The target is a PilZ domain-containing protein from Methylobacterium: MTEDRRGAFRKNAFTFGTLLLACGEVGCLVWDATETGAQIEVENDQAVPDRFPIRLTDGADPRKAAVAWRKSRRIGVAFEG

The starting binder is a 119-residue nanobody (VHH): EVQLVESGGGLVQPGGSLRLSCAASGFTSKRTVISWVRQAPGKGLEWVATIILLVGRKDYVDSVKGRFTISRDNAKKSLYLQMNSLRAEDTAVYYCAKEEYNSGRIDSRGQGTLVTVSS

Here is the predicted structure of the unmutated complex.
């Protein structure tokens, strides 16, 4: 059986991540993750505290993240531990 | 099963505008990547624009930047492609397509809507 997927061949450069906040789980995009940090993207008006656990991909163990910078919907984080 | 229905195509003169709509019966998750793709007569499929619903991120192919805008009407659960400053080379059947979870591969698409840009 042949799967026809020729229509949108753009390669996505992100993963879907999850912030584990006091208010509940909040979805995000994870861009440019490295061993020490990542850029994440959230919906407009999403409150994000200065520190929070984050799952970088589905099924991953949470990592402690600290905000290094904020620019519009993009947030740079550094991992702590 | 997600069903996608495109509409809004038609005949328009160069420099004109059209707004395409994509009605989806199964946008049940914000972890959805939706794209507009098009197929010109005798050509392969070309990616046009993408919206990532979870955060409202939008991306466009260079040839349409500044002319096309993808958008979402949360109240109507519809997606739109506003096409301005249309050119003859924009003539194509336009499809609204759902990508399989973060893969870049089309999971489903509609039947398409024809856009003809001609004098």
């Amino acid at each position: 059986m042949t799967e026809d997927r020729r229509g949108a061949f753009r390669k996505n450069a992100f993963t879907f991540g999850t912030l584990l906040l006091a208010c509940g789980e909040v979805g995000c995009l994870v861009w440019d993750a490295t061993e020490t940090g990542a850029q994440i993207e959230v919906e407009n008006d999403q409150a994000v505290p200065d520190r929070f656990p984050i799952r970088l991909t589905d099924g991953a163990d949470p990592r402690k993240a600290a905000v290094a910078w904020r620019k519009s919907r993009r947030i740079g984080v550094a991992f702590e531990g | 099963e997600v069903q996608l229905v495109e509409s809004g195509g038609g005949l328009v003169q160069p420099g004109g505008s059209l707004r395409l709509s994509c009605a989806a019966s199964g946008f049940t998750s914000k972890r959805t990547v939706i794209s507009w793709v098009r197929q010109a007569p005798g050509k392969g499929l070309e990616w046009v624009a993408t919206i990532i619903l979870l955060v409202g991120r939008k991306d466009y192919v260079d040839s349409v930047k500044g002319r096309f805008t993808i958008s979402r009407d949360n109240a109507k659960k519809s997606l739109y492609l506003q096409m301005n400053s249309l050119r003859a080379e924009d003539t194509a059947v336009y499809y609204c397509a759902k990508e399989e979870y973060n893969s870049g591969r089309i999971d489903s698409r509609g039947q398409g809507t024809l856009v003809t840009v001609s004098s």

The site centres on target strands bearing Phe16, Leu29, Trp31 and Glu41, and extends into neighbouring loops. The binder's CDR2 covers the strands with Ile52, Leu54, Val55 and Arg57. CDR1 reaches target Glu43 and Asp58, while CDR3 meets target Ala8, Arg10, Phe14 and Phe16. Numbering is sequential along each chain. All structures and outcomes described here are model predictions, not experimental results.

Step 1 makes Arg105→Glu in CDR3. As long as this edit is included, the binder is predicted to track its parent, the best design so far, closely. Arg105 grazes target Ala8, whereas the glutamate rests against target Arg6 in a shifted pose. The complementary charge brings no evident advantage, and the edit is not kept.

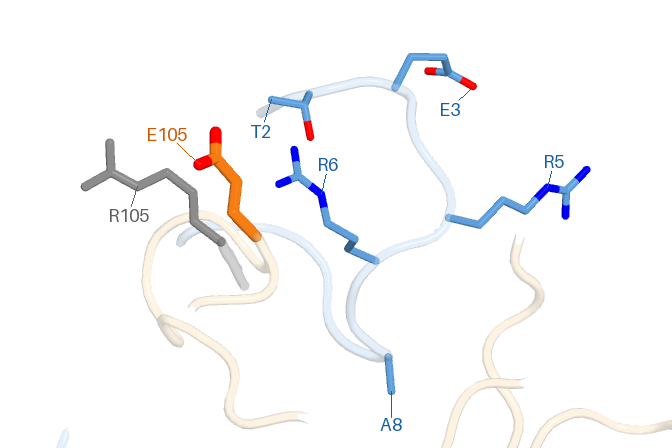
Arg105→Glu near target Arg5, Arg6 and Ala8, with the old side chain gray, the new one orange and target residues blue. Each close-up shows one of several predicted models, with close polar atoms joined by dashes; the discussion ignores those that don't recur across predictions.

Step 2 combines Arg31→Ala, Thr50→Asp, Leu54→Phe and Glu99→Tyr. For this binder, the set is predicted to hinder binding severely. In the parent, Arg31 pairs with target Asp58, Thr50 and Glu99 engage target Arg10, and Leu54 lies against target Phe16, Gly27 and Cys28. The variant cannot be placed reliably and is dropped. Removing two salt bridges may contribute, but no single edit can be blamed.

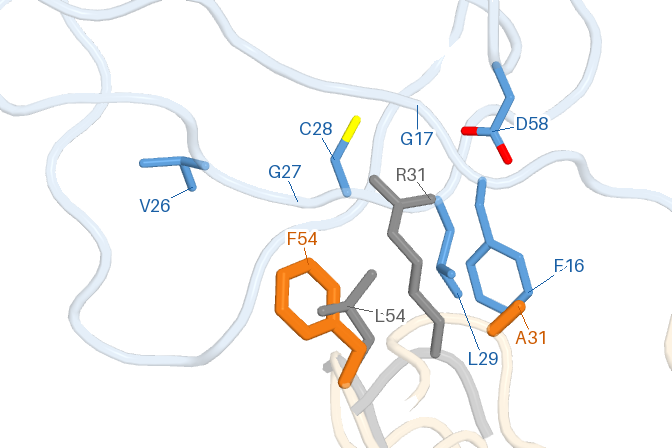
Leu54→Phe and Arg31→Ala, laid onto the parent's pose, with target Phe16, Gly27, Cys28 and Asp58.

Step 3 makes Arg105→Lys. The variant is expected to be about as able to bind the target as the parent. The pose moves, and the lysine finds no lasting partner. Since arginine, glutamate and lysine fare alike, charge here appears to matter little. The parent stays.

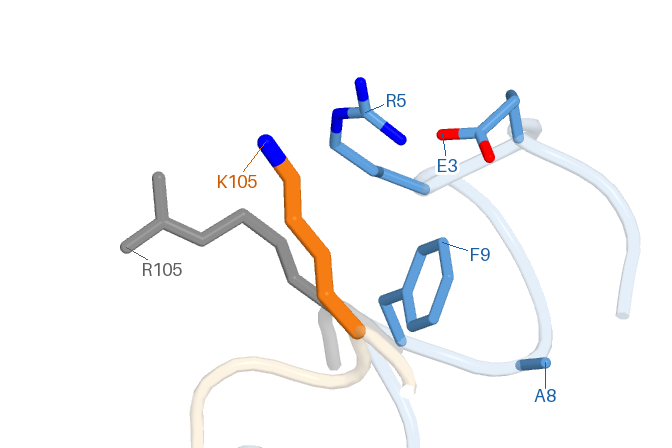
Arg105→Lys with target Glu3, Arg5, Ala8 and Phe9.

Step 4 makes Arg57→His in CDR2. With this edit, binding is predicted to be better. Both side chains lie against target Leu29, Trp31 and Glu41, but in the adjusted pose a hydrogen bond to Glu41 replaces the salt bridge. The arginine also sits close to the like charge of target Arg74. A compact, mostly neutral histidine plausibly relieves that repulsion while still satisfying the carboxylate. His57 is carried forward.

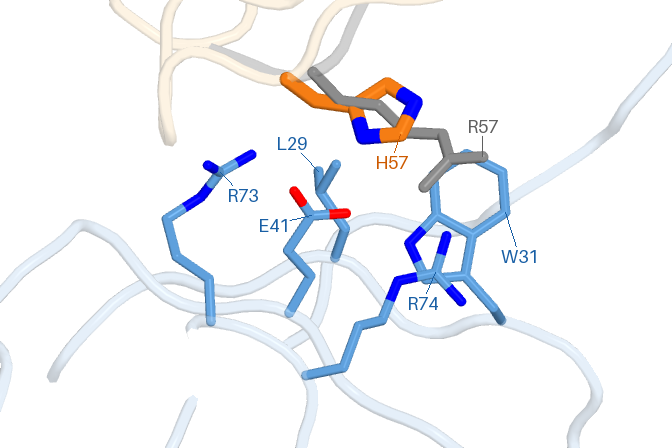
Arg57→His with target Leu29, Trp31, Glu41 and Arg74.

Step 5 combines Leu54→Ser, Glu99→Gly, Asn102→Asp and Ser103→Thr. With these included, the binder is expected to underperform the parent by a wide margin. Serine gives up the nonpolar bulk that Leu54 sets against target Phe16, and Asp102 puts a charge where the parent touches target Phe14. Either could be costly, but no dependable pose is available to show it. The set is discarded.

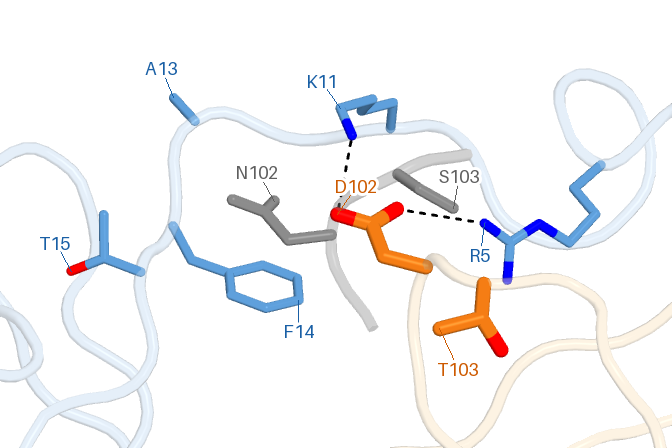
Asn102→Asp and Ser103→Thr with target Arg5, Lys11 and Phe14.

Step 6 makes Ile52→Leu, Leu54→Ile, His57→Pro and Ile106→Val. Together they are predicted to hinder binding greatly. Three alter CDR2 residues covering the target's hydrophobic face, and the fourth shortens a side chain on target Phe9. Proline cannot reproduce histidine's hydrogen bond to target Glu41 and may distort the loop, although the variant's placement is too uncertain to confirm this. None is kept.

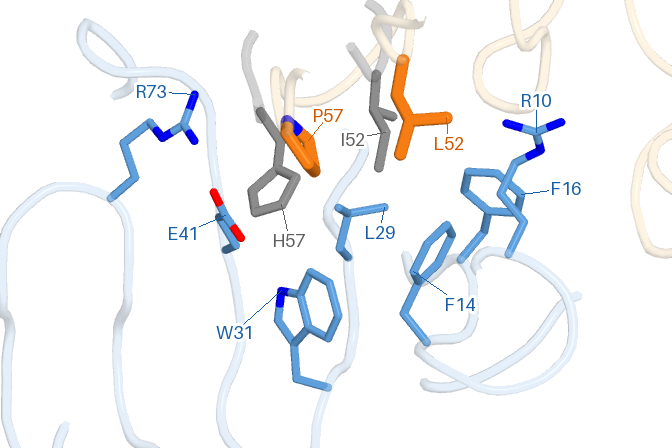
His57→Pro and Ile52→Leu with target Phe14, Phe16, Leu29, Trp31 and Glu41.

Step 7 makes Ser29→Gly, Arg31→Glu, Ile34→Phe and Glu100→Tyr. These edits are expected to leave the binder less able to bind the target. Only position 31 has steady target contacts. Its glutamate still leans on target Phe16 but loses the salt bridge to target Asp58. That loss is the likeliest cause, though the edit is not isolated, and the parent is retained.

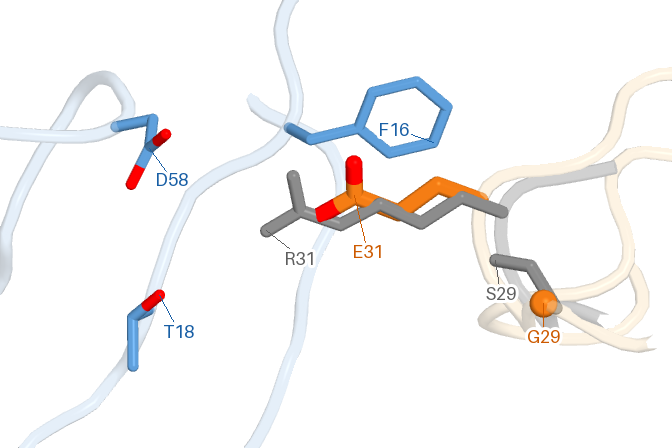
Arg31→Glu and Ser29→Gly with target Phe16, Thr18 and Asp58.

Step 8 combines Ile52→Val, Leu54→Glu, Gly56→Ala and Gly104→Leu. If these edits are made, predicted binding is comparable. Val52 preserves the contacts with target Phe14, Phe16 and Leu29. Glu54 still reaches target Phe16 and Gly27, though not Cys28, and Leu104 gains contact with target Arg10. Glutamate's methylene groups may partly stand in for leucine, or gains and losses may cancel. The set is not adopted.

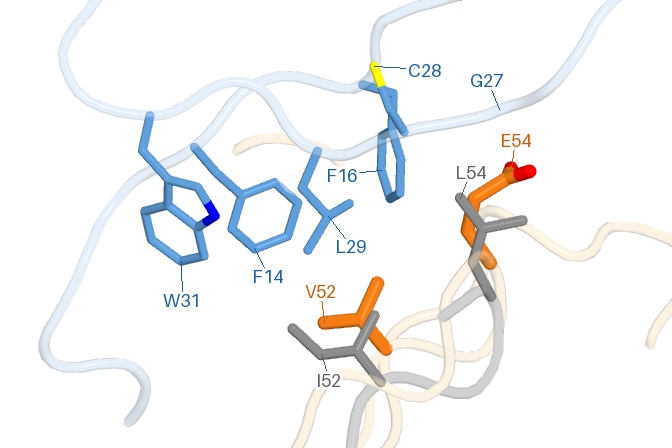
Leu54→Glu and Ile52→Val with target Phe14, Phe16, Gly27, Cys28 and Leu29.

Step 9 makes Val55→Phe, Gly56→Val, Asn102→Arg and Gly104→Glu. Carrying these, the binder is predicted to fall far short of the parent. Phe55 adds contact with target Cys28 and a backbone hydrogen bond to target Arg73. However, binder Leu54 leaves target Gly27, and His57 leaves target Leu29 and Glu41. Added bulk in CDR2 may displace these neighbours, although Arg102 also moves from target Phe14 to Thr57. The edits are dropped.

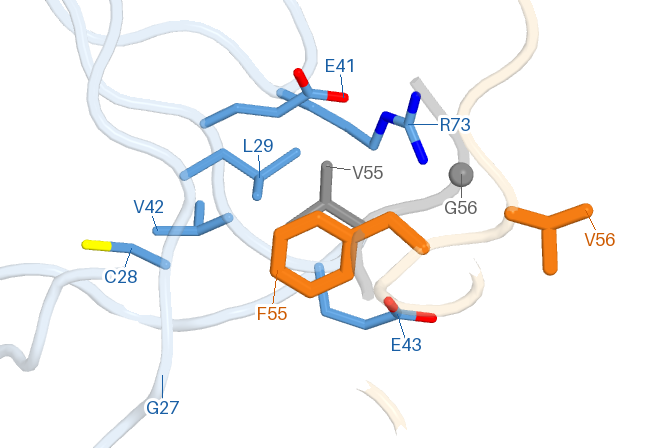
Val55→Phe and Gly56→Val with target Cys28, Leu29, Glu41 and Arg73.

Step 10 makes Val55→Tyr alone. For this binder, the edit is predicted to hinder binding severely. Tyrosine keeps valine's contacts with target Leu29 and Glu41 through Glu43, and hydrogen-bonds to the Glu43 backbone. CDR1 gains some contacts, but binder Arg31 loses target Asp58, and Leu54 loses target Gly27 and Cys28. As with phenylalanine, a ring here seems to fit only at the expense of the surrounding interface. Val55 stays.

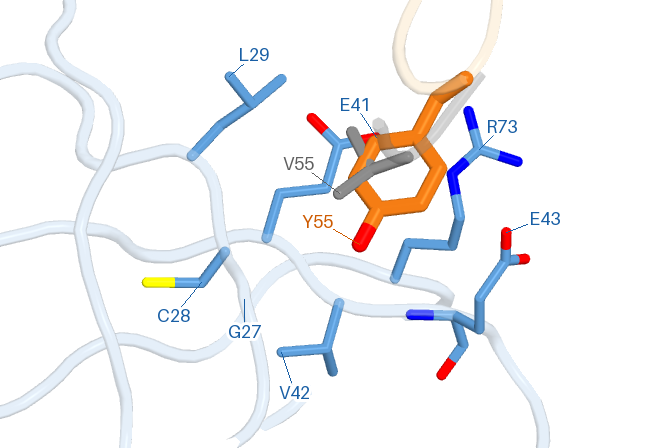
Val55→Tyr with target Leu29, Glu41, Val42 and Glu43.

Step 11 makes Val33→Ile in CDR1. The variant is expected to be better able to bind the target. Direct contact remains light, changing from target Arg10, Phe14 and Phe16 to Phe9 and Phe14. Meanwhile, binder Tyr101 gains a hydrogen bond to the backbone of target Phe14. The extra methylene may therefore act indirectly, by helping to seat CDR3. Ile33 joins His57 in the parent.

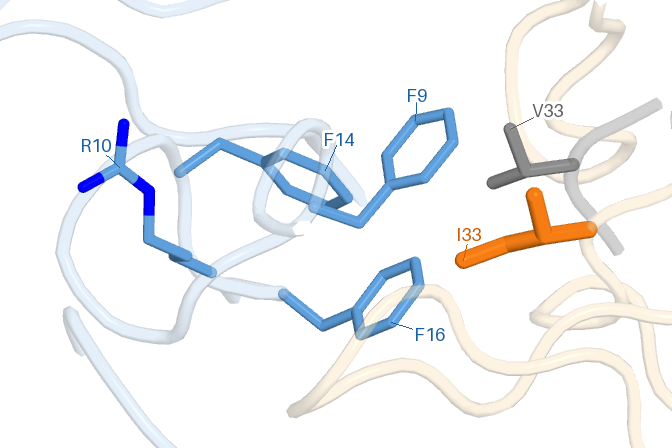
Val33→Ile with target Phe9, Arg10, Phe14 and Phe16.

Step 12 makes Asn102→Asp in CDR3. With this edit, binding is predicted to be comparable. Asparagine skims target Phe9 and Lys11, and aspartate skims only Lys11. No salt bridge forms despite the opposite charges, which may explain the lack of benefit. Asn102 is retained.

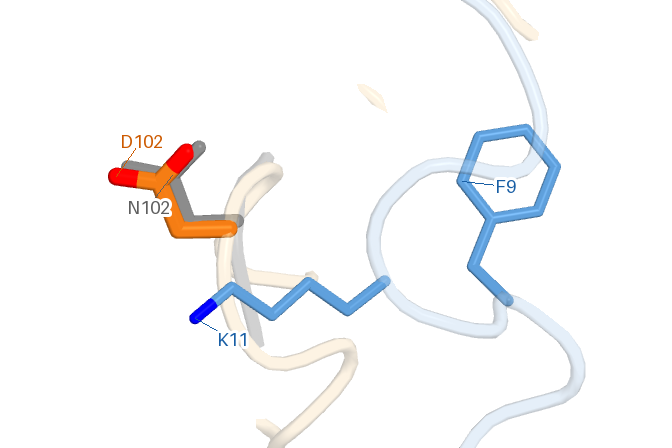
Asn102→Asp with target Phe9 and Lys11.

Step 13 combines His57→Tyr, Asp59→Tyr, Tyr101→Asn and Asn102→Glu. As long as these are included, the binder is expected to trail the parent badly. The set replaces the histidine bonded to target Glu41 and removes the tyrosine that covers target Phe14 and Phe16. Asparagine has neither that ring's surface nor its reach. With no trustworthy pose, these explanations remain tentative. The set is rejected.

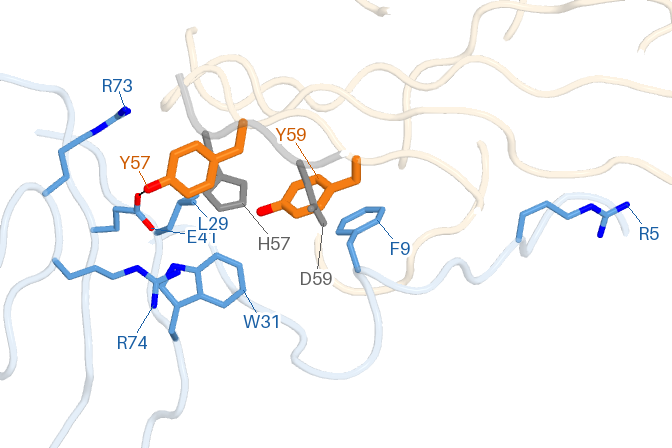
His57→Tyr and Asp59→Tyr with target Leu29, Trp31, Glu41 and Arg74.

Step 14 makes Lys30→Glu, Arg31→Glu, Thr32→Ser and Glu100→Tyr. Here the combination is predicted to hinder binding greatly. Position 31 again loses its salt bridge to target Asp58, the pose shifts, and binder Tyr101 disengages from target Phe14, whose backbone bonds to Asn102 instead. Two new carboxylates probably suit CDR1 poorly, since it faces acidic target residues. The parent is unchanged.

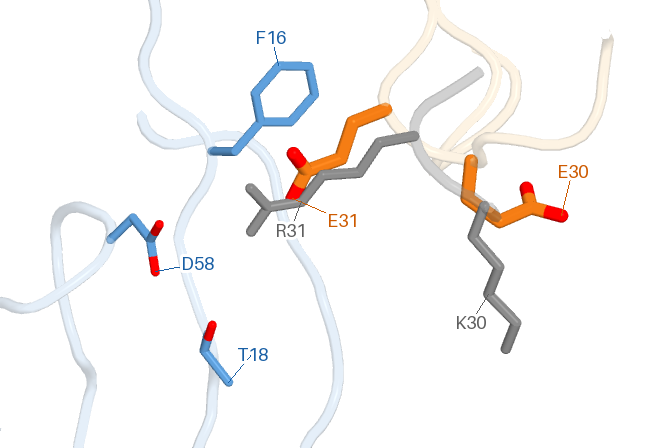
Arg31→Glu and Lys30→Glu with target Phe16, Thr18 and Asp58.

Step 15 makes Thr28→Ile in CDR1. The edit is expected to leave the binder about as able to bind as before. Neither side chain holds a target contact. A change in pose brings framework Leu45 and Trp47 against target Met1 and Arg6, respectively, without evident benefit. The edit is not kept.

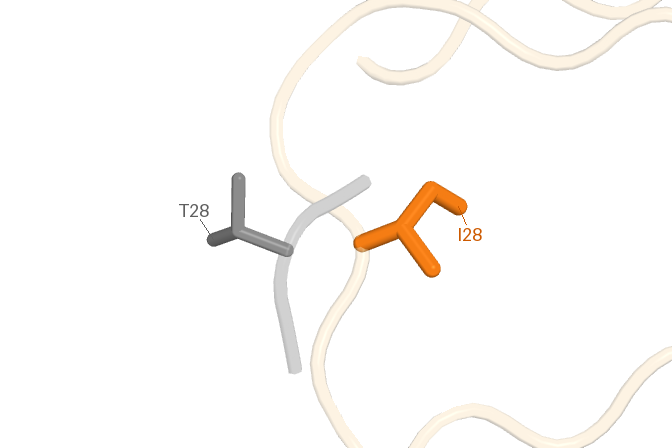
Thr28→Ile, with the parent laid onto the new pose and no target residue close enough to draw.

Step 16 combines Lys30→Arg, Lys58→Thr, Glu99→Ile and Arg105→Glu. If these edits are made, binding is predicted to be better. Lys30 has no steady partner in the parent, whereas Arg30 forms a salt bridge with target Glu43, as does framework Arg72 in the shifted pose. Ile99 sets a nonpolar side chain against target Phe9, which the glutamate only brushes. Thr58 makes no lasting contact, and Glu105 just reaches target Arg6. The contacts point to positions 30 and 99, but neither is isolated. All four edits are carried forward.

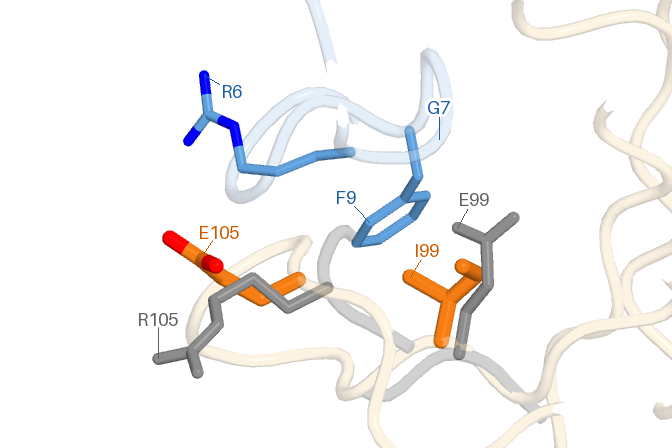
Glu99→Ile and Arg105→Glu with target Arg6, Gly7 and Phe9.

Step 17 makes Leu54→Ser, Ile99→Ala, Glu100→Asp and Ser103→Thr. With these included, the binder is predicted to underperform the parent heavily. Ser54 exchanges leucine's fit against target Phe16, Gly27 and Cys28 for glancing contacts, and Ala99 meets target Phe9 with a smaller side chain. New hydrogen bonds to target Arg5 and Ala8 apparently do not make up for the reduced nonpolar surface. The set is dropped.

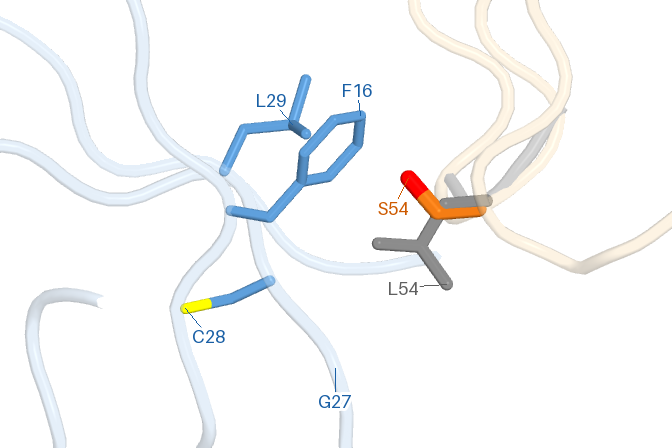
Leu54→Ser with target Phe16, Gly27, Cys28 and Leu29.

Step 18 makes Glu100→Asp alone in CDR3. For this binder, the edit is predicted to be binding-neutral. Both acids only graze target Phe9, so side-chain length seems unimportant, and the loss in step 17 more probably stems from the other edits. Glu100 stays.

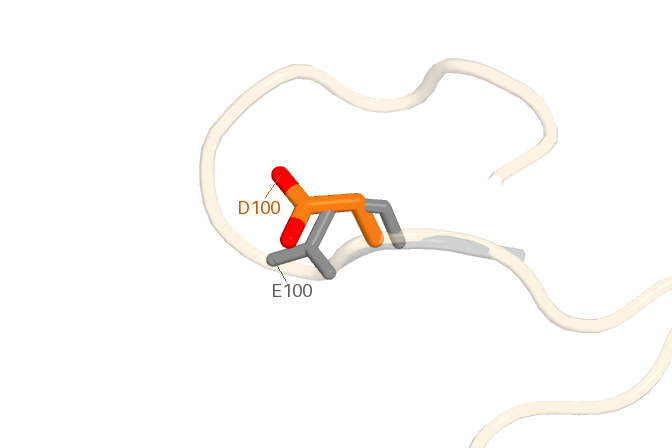
Glu100→Asp, with no target residue close enough to draw.

Step 19 makes Asn102→Asp in the current parent. The variant is expected to bind about equally well. Asparagine's marginal contact with target Lys11 disappears, and aspartate finds no replacement. As in step 12, the position appears peripheral, and the edit is not adopted.

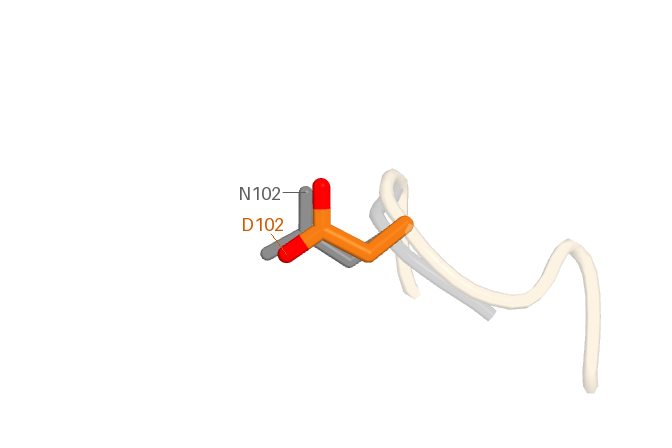
Asn102→Asp, with no target residue within drawing range.

The best design overall comes from step 16 and is predicted to bind far better than the start, with a confidently modelled interface. It carries Lys30→Arg, Val33→Ile, Arg57→His, Lys58→Thr, Glu99→Ile and Arg105→Glu.

Its sequence is: EVQLVESGGGLVQPGGSLRLSCAASGFTSRRTIISWVRQAPGKGLEWVATIILLVGHTDYVDSVKGRFTISRDNAKKSLYLQMNSLRAEDTAVYYCAKIEYNSGEIDSRGQGTLVTVSS

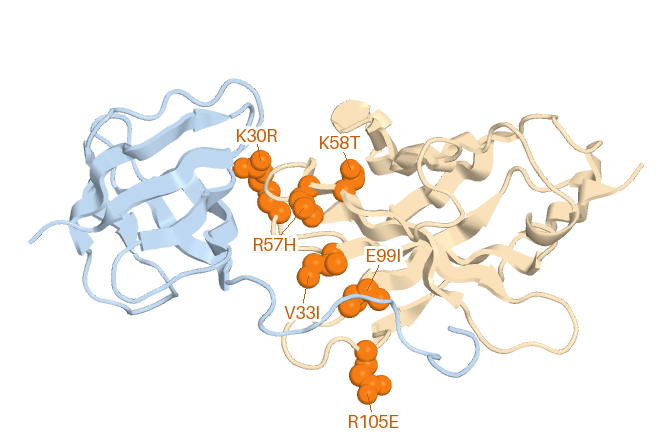
The final complex, with the target pale blue, the binder pale orange and side chains that differ from the start as orange spheres.

The predictions favor a binder that covers the target's hydrophobic face, around Phe14, Phe16 and Leu29, with moderately sized aliphatic side chains at CDR2 positions 52, 54 and 55. Beside them, histidine at 57 is preferred to arginine, probably because it bonds to target Glu41 without placing a full charge near target Arg74. In CDR1, the favored design pairs arginines at 30 and 31 with target Glu43 and Asp58, and has isoleucine at 33. In CDR3, Ile99 covers target Phe9, while Tyr101 supplies both aromatic contact and a hydrogen bond to the target Phe14 backbone.

The clearest feature to avoid is an aromatic side chain at binder position 55. Combined edits also argue, less directly, against acidic residues at 30 and 31, serine at 54 and the loss of Tyr101, although glutamate at 54 is tolerated in one combination. Binder positions 28, 100, 102 and 105 accept the single edits tried with little change in predicted binding.